Side-chain substitutions in a minibinder against an RNA 2',3'-cyclic phosphodiesterase

The target was the RNA 2',3'-cyclic phosphodiesterase of Caldiarchaeum subterraneum, modelled with this sequence: MVRAFYAVDIRDEQTVKNLLAIQNELLRAAGEGLKPVEPENLHITLLFLGELDDSQVSEAEKALQSIEAKPFEIGMNGVGYFPGGGRVNVIWVGVKEGADNLADVHNQLRKRLPRIRVEEQRFIPHLTICRVKYLRNRGPLLEAINRNSNTFFGRQLVTRIVLKKSVLTSSGPVYSDLAVKNL

The starting binder had 67 residues: MIEFLKQEGDRLFIARYKGKLFIQEVKDGKLIQQVFDKNGKLLDEYIYEQFDLEHNFDHFIDFIKEN

The site combined hydrophobic target residues, including Phe48, Phe82 and Val90, with charged ones such as Arg3, Arg87, Glu119 and Arg131. The binder met it with a loop around residues 51 to 55, the following helix and parts of its strands. All structures and outcomes here were computed, not measured. Each trial altered the template, meaning the best binder so far.

Methionine in place of Arg11, with glutamate in place of Val26, was predicted to harm binding. No reliable pose emerged. Both original residues had rested against target Glu119, with Arg11 forming a salt bridge. Removing that positive charge while adding a negative one nearby probably made Glu119 harder to accommodate.

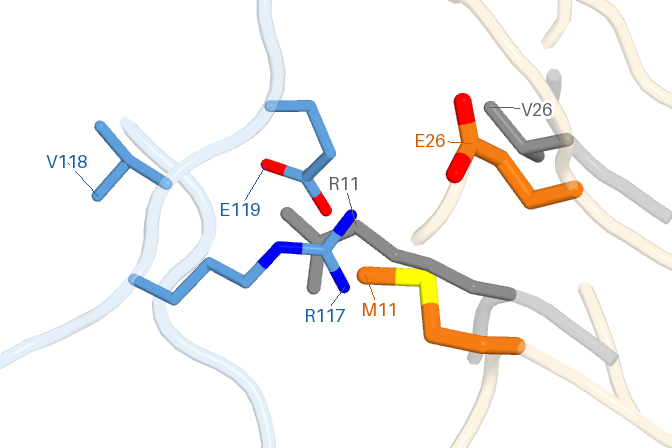
Methionine for Arg11 and glutamate for Val26 near target Arg117, Val118 and Glu119, with old side chains gray, new ones orange and target residues blue. Each close-up shows one of several predicted models, with close polar atoms joined by dashes; some don't hold up in repeat predictions, and the text doesn't count them.

When the binder took on valine in place of Gln50 and tyrosine in place of Phe51, the result was a large predicted improvement. Gln50 had only grazed the target, whereas Val50 lay against target Gln121. Phe51 had contacted Gln121, but Tyr51 packed against target Phe82, Pro83, Val90 and Asn89, hydrogen bonding to the last. An aromatic ring with a polar tip plausibly suited this hydrophobic patch and its polar edge. The pose also shifted, and binder Asp52 traded contacts with target Phe82 and His126 for a salt bridge to Arg131. Both substitutions entered the template, their contributions unseparated.

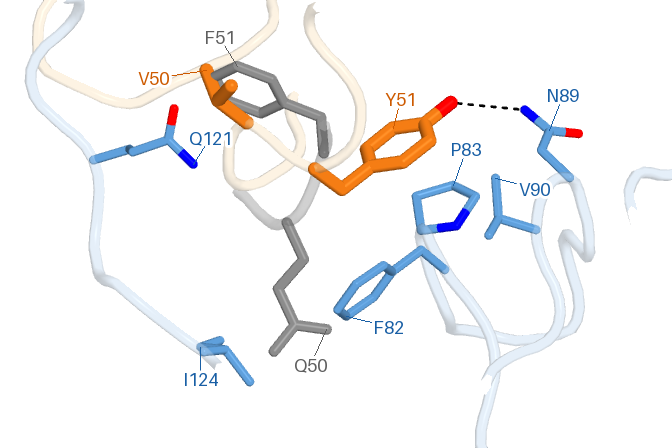
Valine for Gln50 and tyrosine for Phe51, with target Phe82, Pro83, Asn89, Val90 and Gln121.

Once tyrosine in place of Arg11 and arginine in place of Tyr51 were introduced, the modelled interaction weakened sharply. The binder could not be placed with confidence. Tyrosine could not reproduce the salt bridge to target Glu119, and arginine was probably a poor partner for the patch around target Phe82.

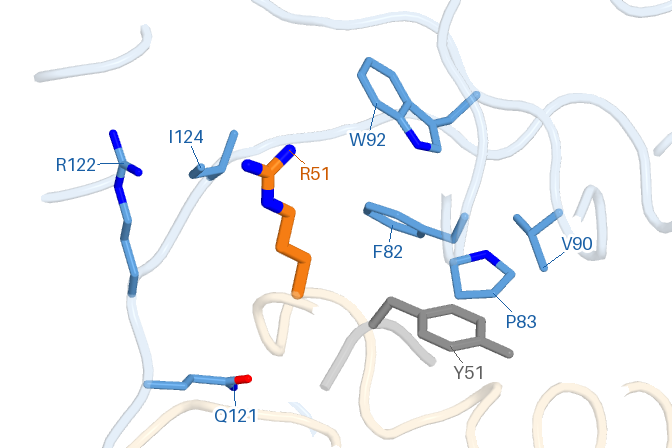
Arginine for Tyr51, with target Phe82, Pro83 and Val90.

Alanine in place of Val26, with arginine in place of Glu66, was very harmful to predicted binding. The pose became uncertain. Alanine offered less surface to target Glu119, and reversing the charge at 66 may have turned a salt bridge with target Arg87 into repulsion.

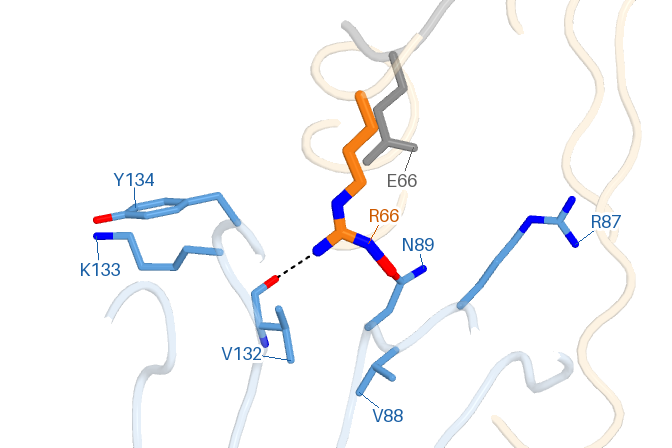
Arginine for Glu66, with target Arg87, Lys133 and Tyr134.

Giving the binder tryptophan in place of Asp10 and arginine in place of Val26 brought a large loss of expected binding. No dependable complex was found. Asp10 had paired with target Arg3 and touched Phe48, and tryptophan replaced its charge with bulk. Arg26 might have paired with target Glu119, but any such benefit did not rescue the combination.

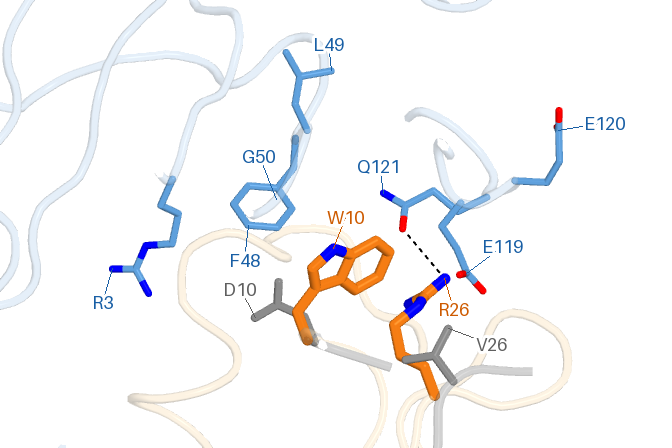
Tryptophan for Asp10 and arginine for Val26, with target Arg3, Phe48 and Glu119.

With tryptophan in place of Tyr51 and leucine in place of Glu54, the computed interaction became far weaker. Its geometry was left in doubt. Glu54 had hydrogen bonded to target Ser166 and Tyr175, which a leucine side chain cannot do. Tryptophan remained aromatic but may have been too large for the space Tyr51 occupied.

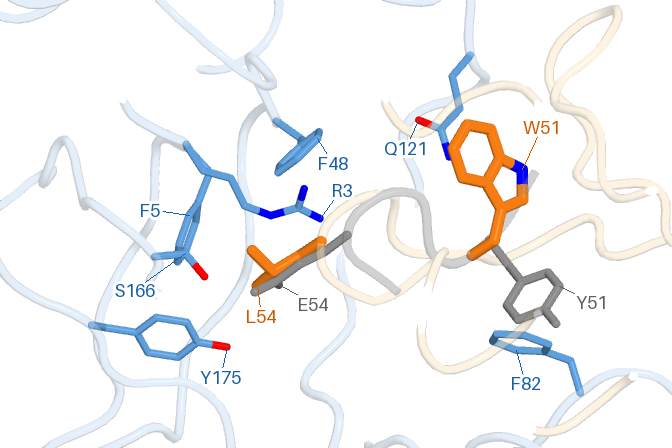
Tryptophan for Tyr51 and leucine for Glu54, with target Phe82, Ser166 and Tyr175.

For predicted binding, lysine in place of Tyr51, with isoleucine in place of Leu53, was strongly detrimental. There was no trustworthy pose to inspect. Lysine removed the ring from the target's Phe82 patch, while isoleucine, branching nearer the backbone, may have fitted less well than leucine against target Phe48 and Glu119.

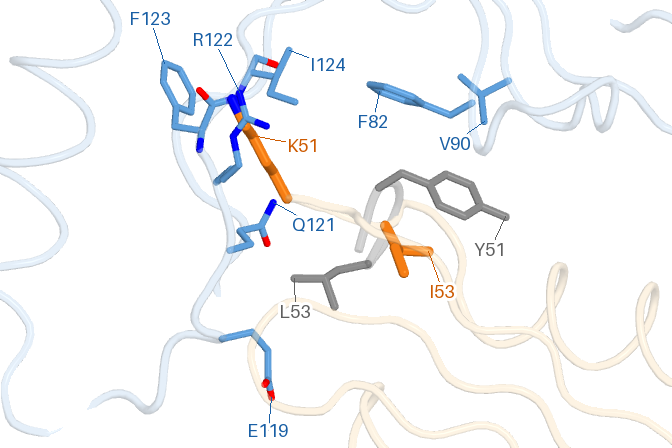
Lysine for Tyr51 and isoleucine for Leu53, laid onto the template's pose, with target Phe82, Val90 and Glu119.

Adopting glutamate in place of Arg11 and tryptophan in place of Glu54 produced a steep fall in modelled binding. The arrangement of the partners was unresolved. Glu11 would have faced target Glu119 with a like charge, and tryptophan probably crowded the polar site that Glu54 had filled.

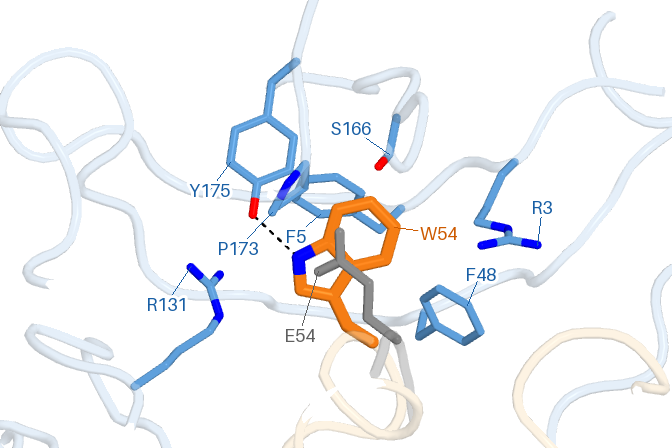
Tryptophan for Glu54, with target Arg3, Phe48, Ser166 and Tyr175.

Once leucine in place of Gln33 was introduced, the predicted interaction strengthened. Neither side chain touched the target consistently, so direct contacts did not explain the gain. Elsewhere, binder Gly29 gained a backbone hydrogen bond to target Glu119, and binder Glu54 and Asp62 settled against target Phe5 and Lys133, respectively. Glu54 lost its bond to target Ser166, and Glu66 its bridge to target Arg87. Leucine may have acted indirectly through the binder's strands, and it joined the template.

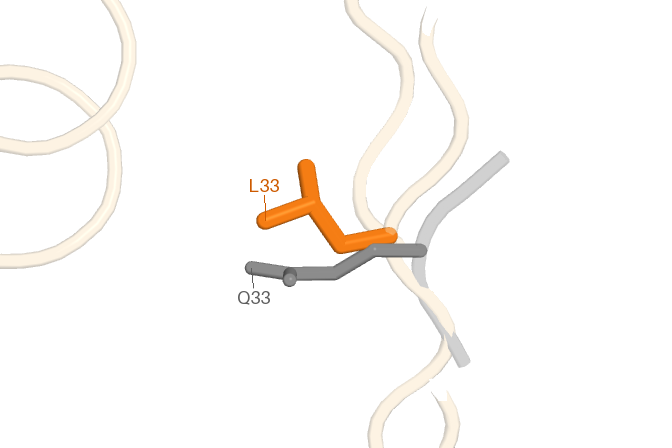
Leucine for Gln33, with no target residue close enough to be drawn.

Lysine in place of Arg11, with arginine in place of Glu54, badly damaged expected binding. No convincing pose remained. Lysine preserved the charge at 11, but arginine reversed it at 54, whose backbone had bonded to target Arg3. Repulsion there was a plausible cause.

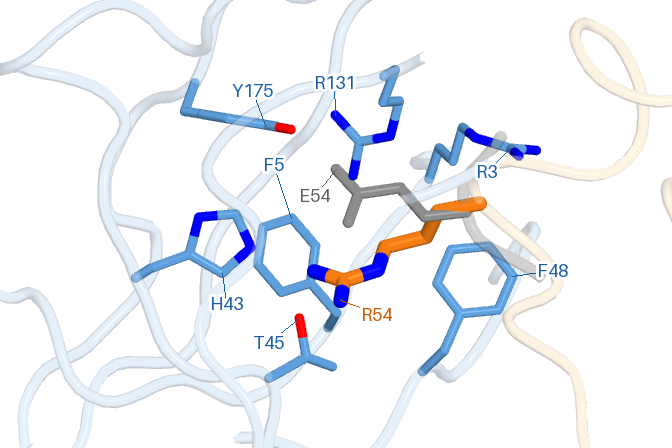
Arginine for Glu54, laid onto the template's pose, with target Arg3, Phe5, Phe48 and Tyr175.

When the binder received lysine in place of Arg11 and glutamate in place of Tyr46, the result was a large predicted loss. Lys11 kept the salt bridge to target Glu119, and Glu46 formed one with target Arg87, which Tyr46 had only brushed. Binder Glu66 also paired with Arg87 again. However, binder Asp52 lost its bridge to target Arg131, and binder Phe63 and Glu66 lost packing against target Arg87 and Tyr134, respectively. Those losses may have outweighed the new charge pairs.

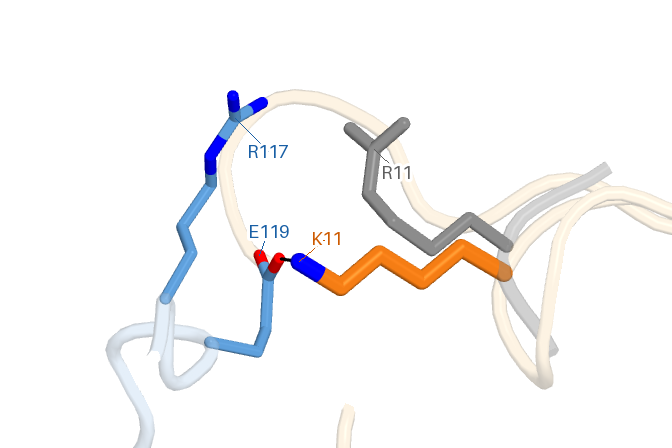
Lysine for Arg11, with target Arg117 and Glu119.

After glutamate in place of His55 and tyrosine in place of Phe57 were introduced, the modelled interaction weakened. His55 had hydrogen bonded to target Arg131 and touched Pro173. Glu55 instead formed a salt bridge with Arg131 and touched Val90, while Tyr57 newly reached target Leu168. The cost may have lain elsewhere: binder Gly29 lost its bond to target Glu119, and binder Tyr51 and Asp52 lost packing against target Asn89 and Val90, respectively.

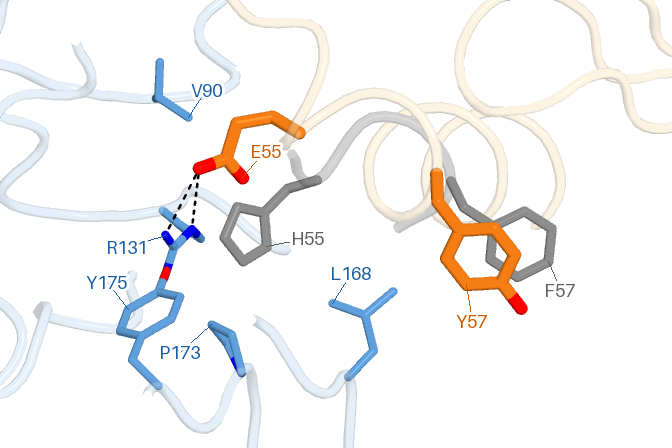
Glutamate for His55 and tyrosine for Phe57, with target Val90, Arg131, Leu168 and Pro173.

Lysine in place of Arg11, with alanine in place of Leu53, was predicted to be severely harmful. The binder's position became unclear. Alanine was probably too short to cover target Phe48 as leucine had, although Lys11 may also have contributed, since every variant carrying it fared much worse.

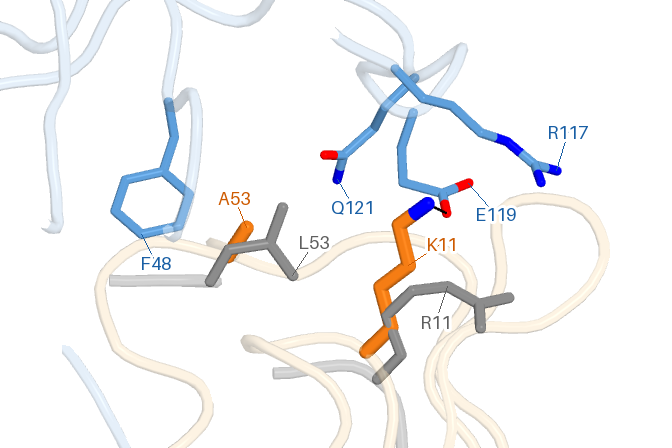
Lysine for Arg11 and alanine for Leu53, with target Phe48, Arg117 and Glu119.

Taking on asparagine in place of Asp62 and lysine in place of Glu66 led to a major drop in computed binding. No pose could be assigned reliably. These helix acids had paired with target Lys133 and Arg136, respectively, so neutralizing one and reversing the other probably spoiled the match to this positive surface.

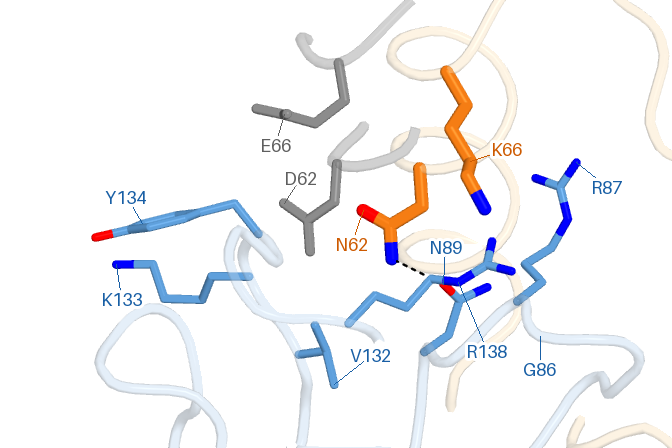
Asparagine for Asp62 and lysine for Glu66, with target Arg87, Lys133 and Tyr134.

Once arginine in place of Gln7 and histidine in place of Tyr48 were introduced, the predicted interaction grew stronger. His48 preserved the tyrosine's packing against target Pro83 and Arg87 and its hydrogen bond to Arg87. Gln7 had made no lasting contact, and Arg7 sat near the like charge of target Arg3, so neither position readily explained the gain. Binder Tyr46 now packed against Arg87 in place of binder Phe63, and Glu54 regained its bond to target Ser166 while leaving Phe5. Both substitutions were kept.

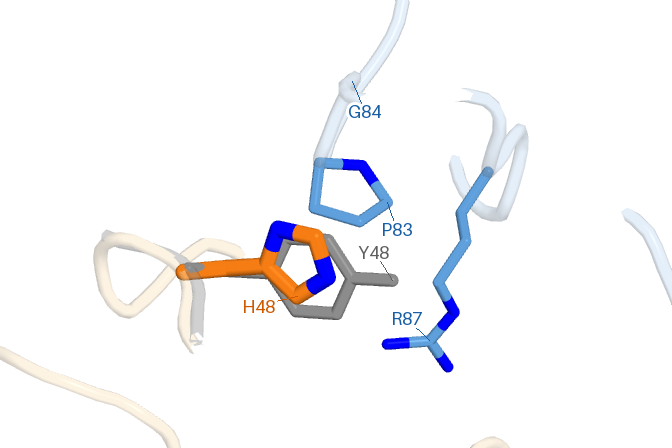
Histidine for Tyr48, with target Pro83, Gly84 and Arg87.

The best design overall thus carried Arg7, Leu33, His48, Val50 and Tyr51. It had a confidently modelled interface and was predicted to bind far better than the start: MIEFLKREGDRLFIARYKGKLFIQEVKDGKLILQVFDKNGKLLDEYIHEVYDLEHNFDHFIDFIKEN

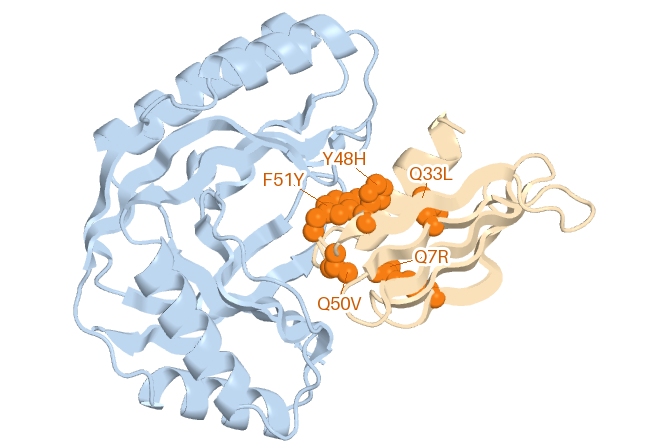
The final complex, with the target pale blue, the binder pale orange and side chains differing from the start as orange spheres.

For this target, the predictions favored a binder loop combining hydrophobic packing with polar contacts: tyrosine at 51 against target Phe82, Pro83, Asn89 and Val90, leucine at 53 against Phe48, glutamate at 54 toward Ser166 and Tyr175, and aspartate at 52 and histidine at 55 beside Arg131. Around it, they favored acids at binder positions 10, 62 and 66, facing target Arg3, Lys133 and Arg136. Arginine at 11 and valine at 26 suited target Glu119, rings at 46 and 48 suited target Arg87, and leucine at 33 helped without steady contact.

The predictions argued against removing those acids, replacing Arg11, shrinking Leu53, putting positive or bulkier side chains at 51 or 54, and adding salt bridges at the expense of existing contacts. Every loss came from paired substitutions, so these preferences remained inferences about individual positions.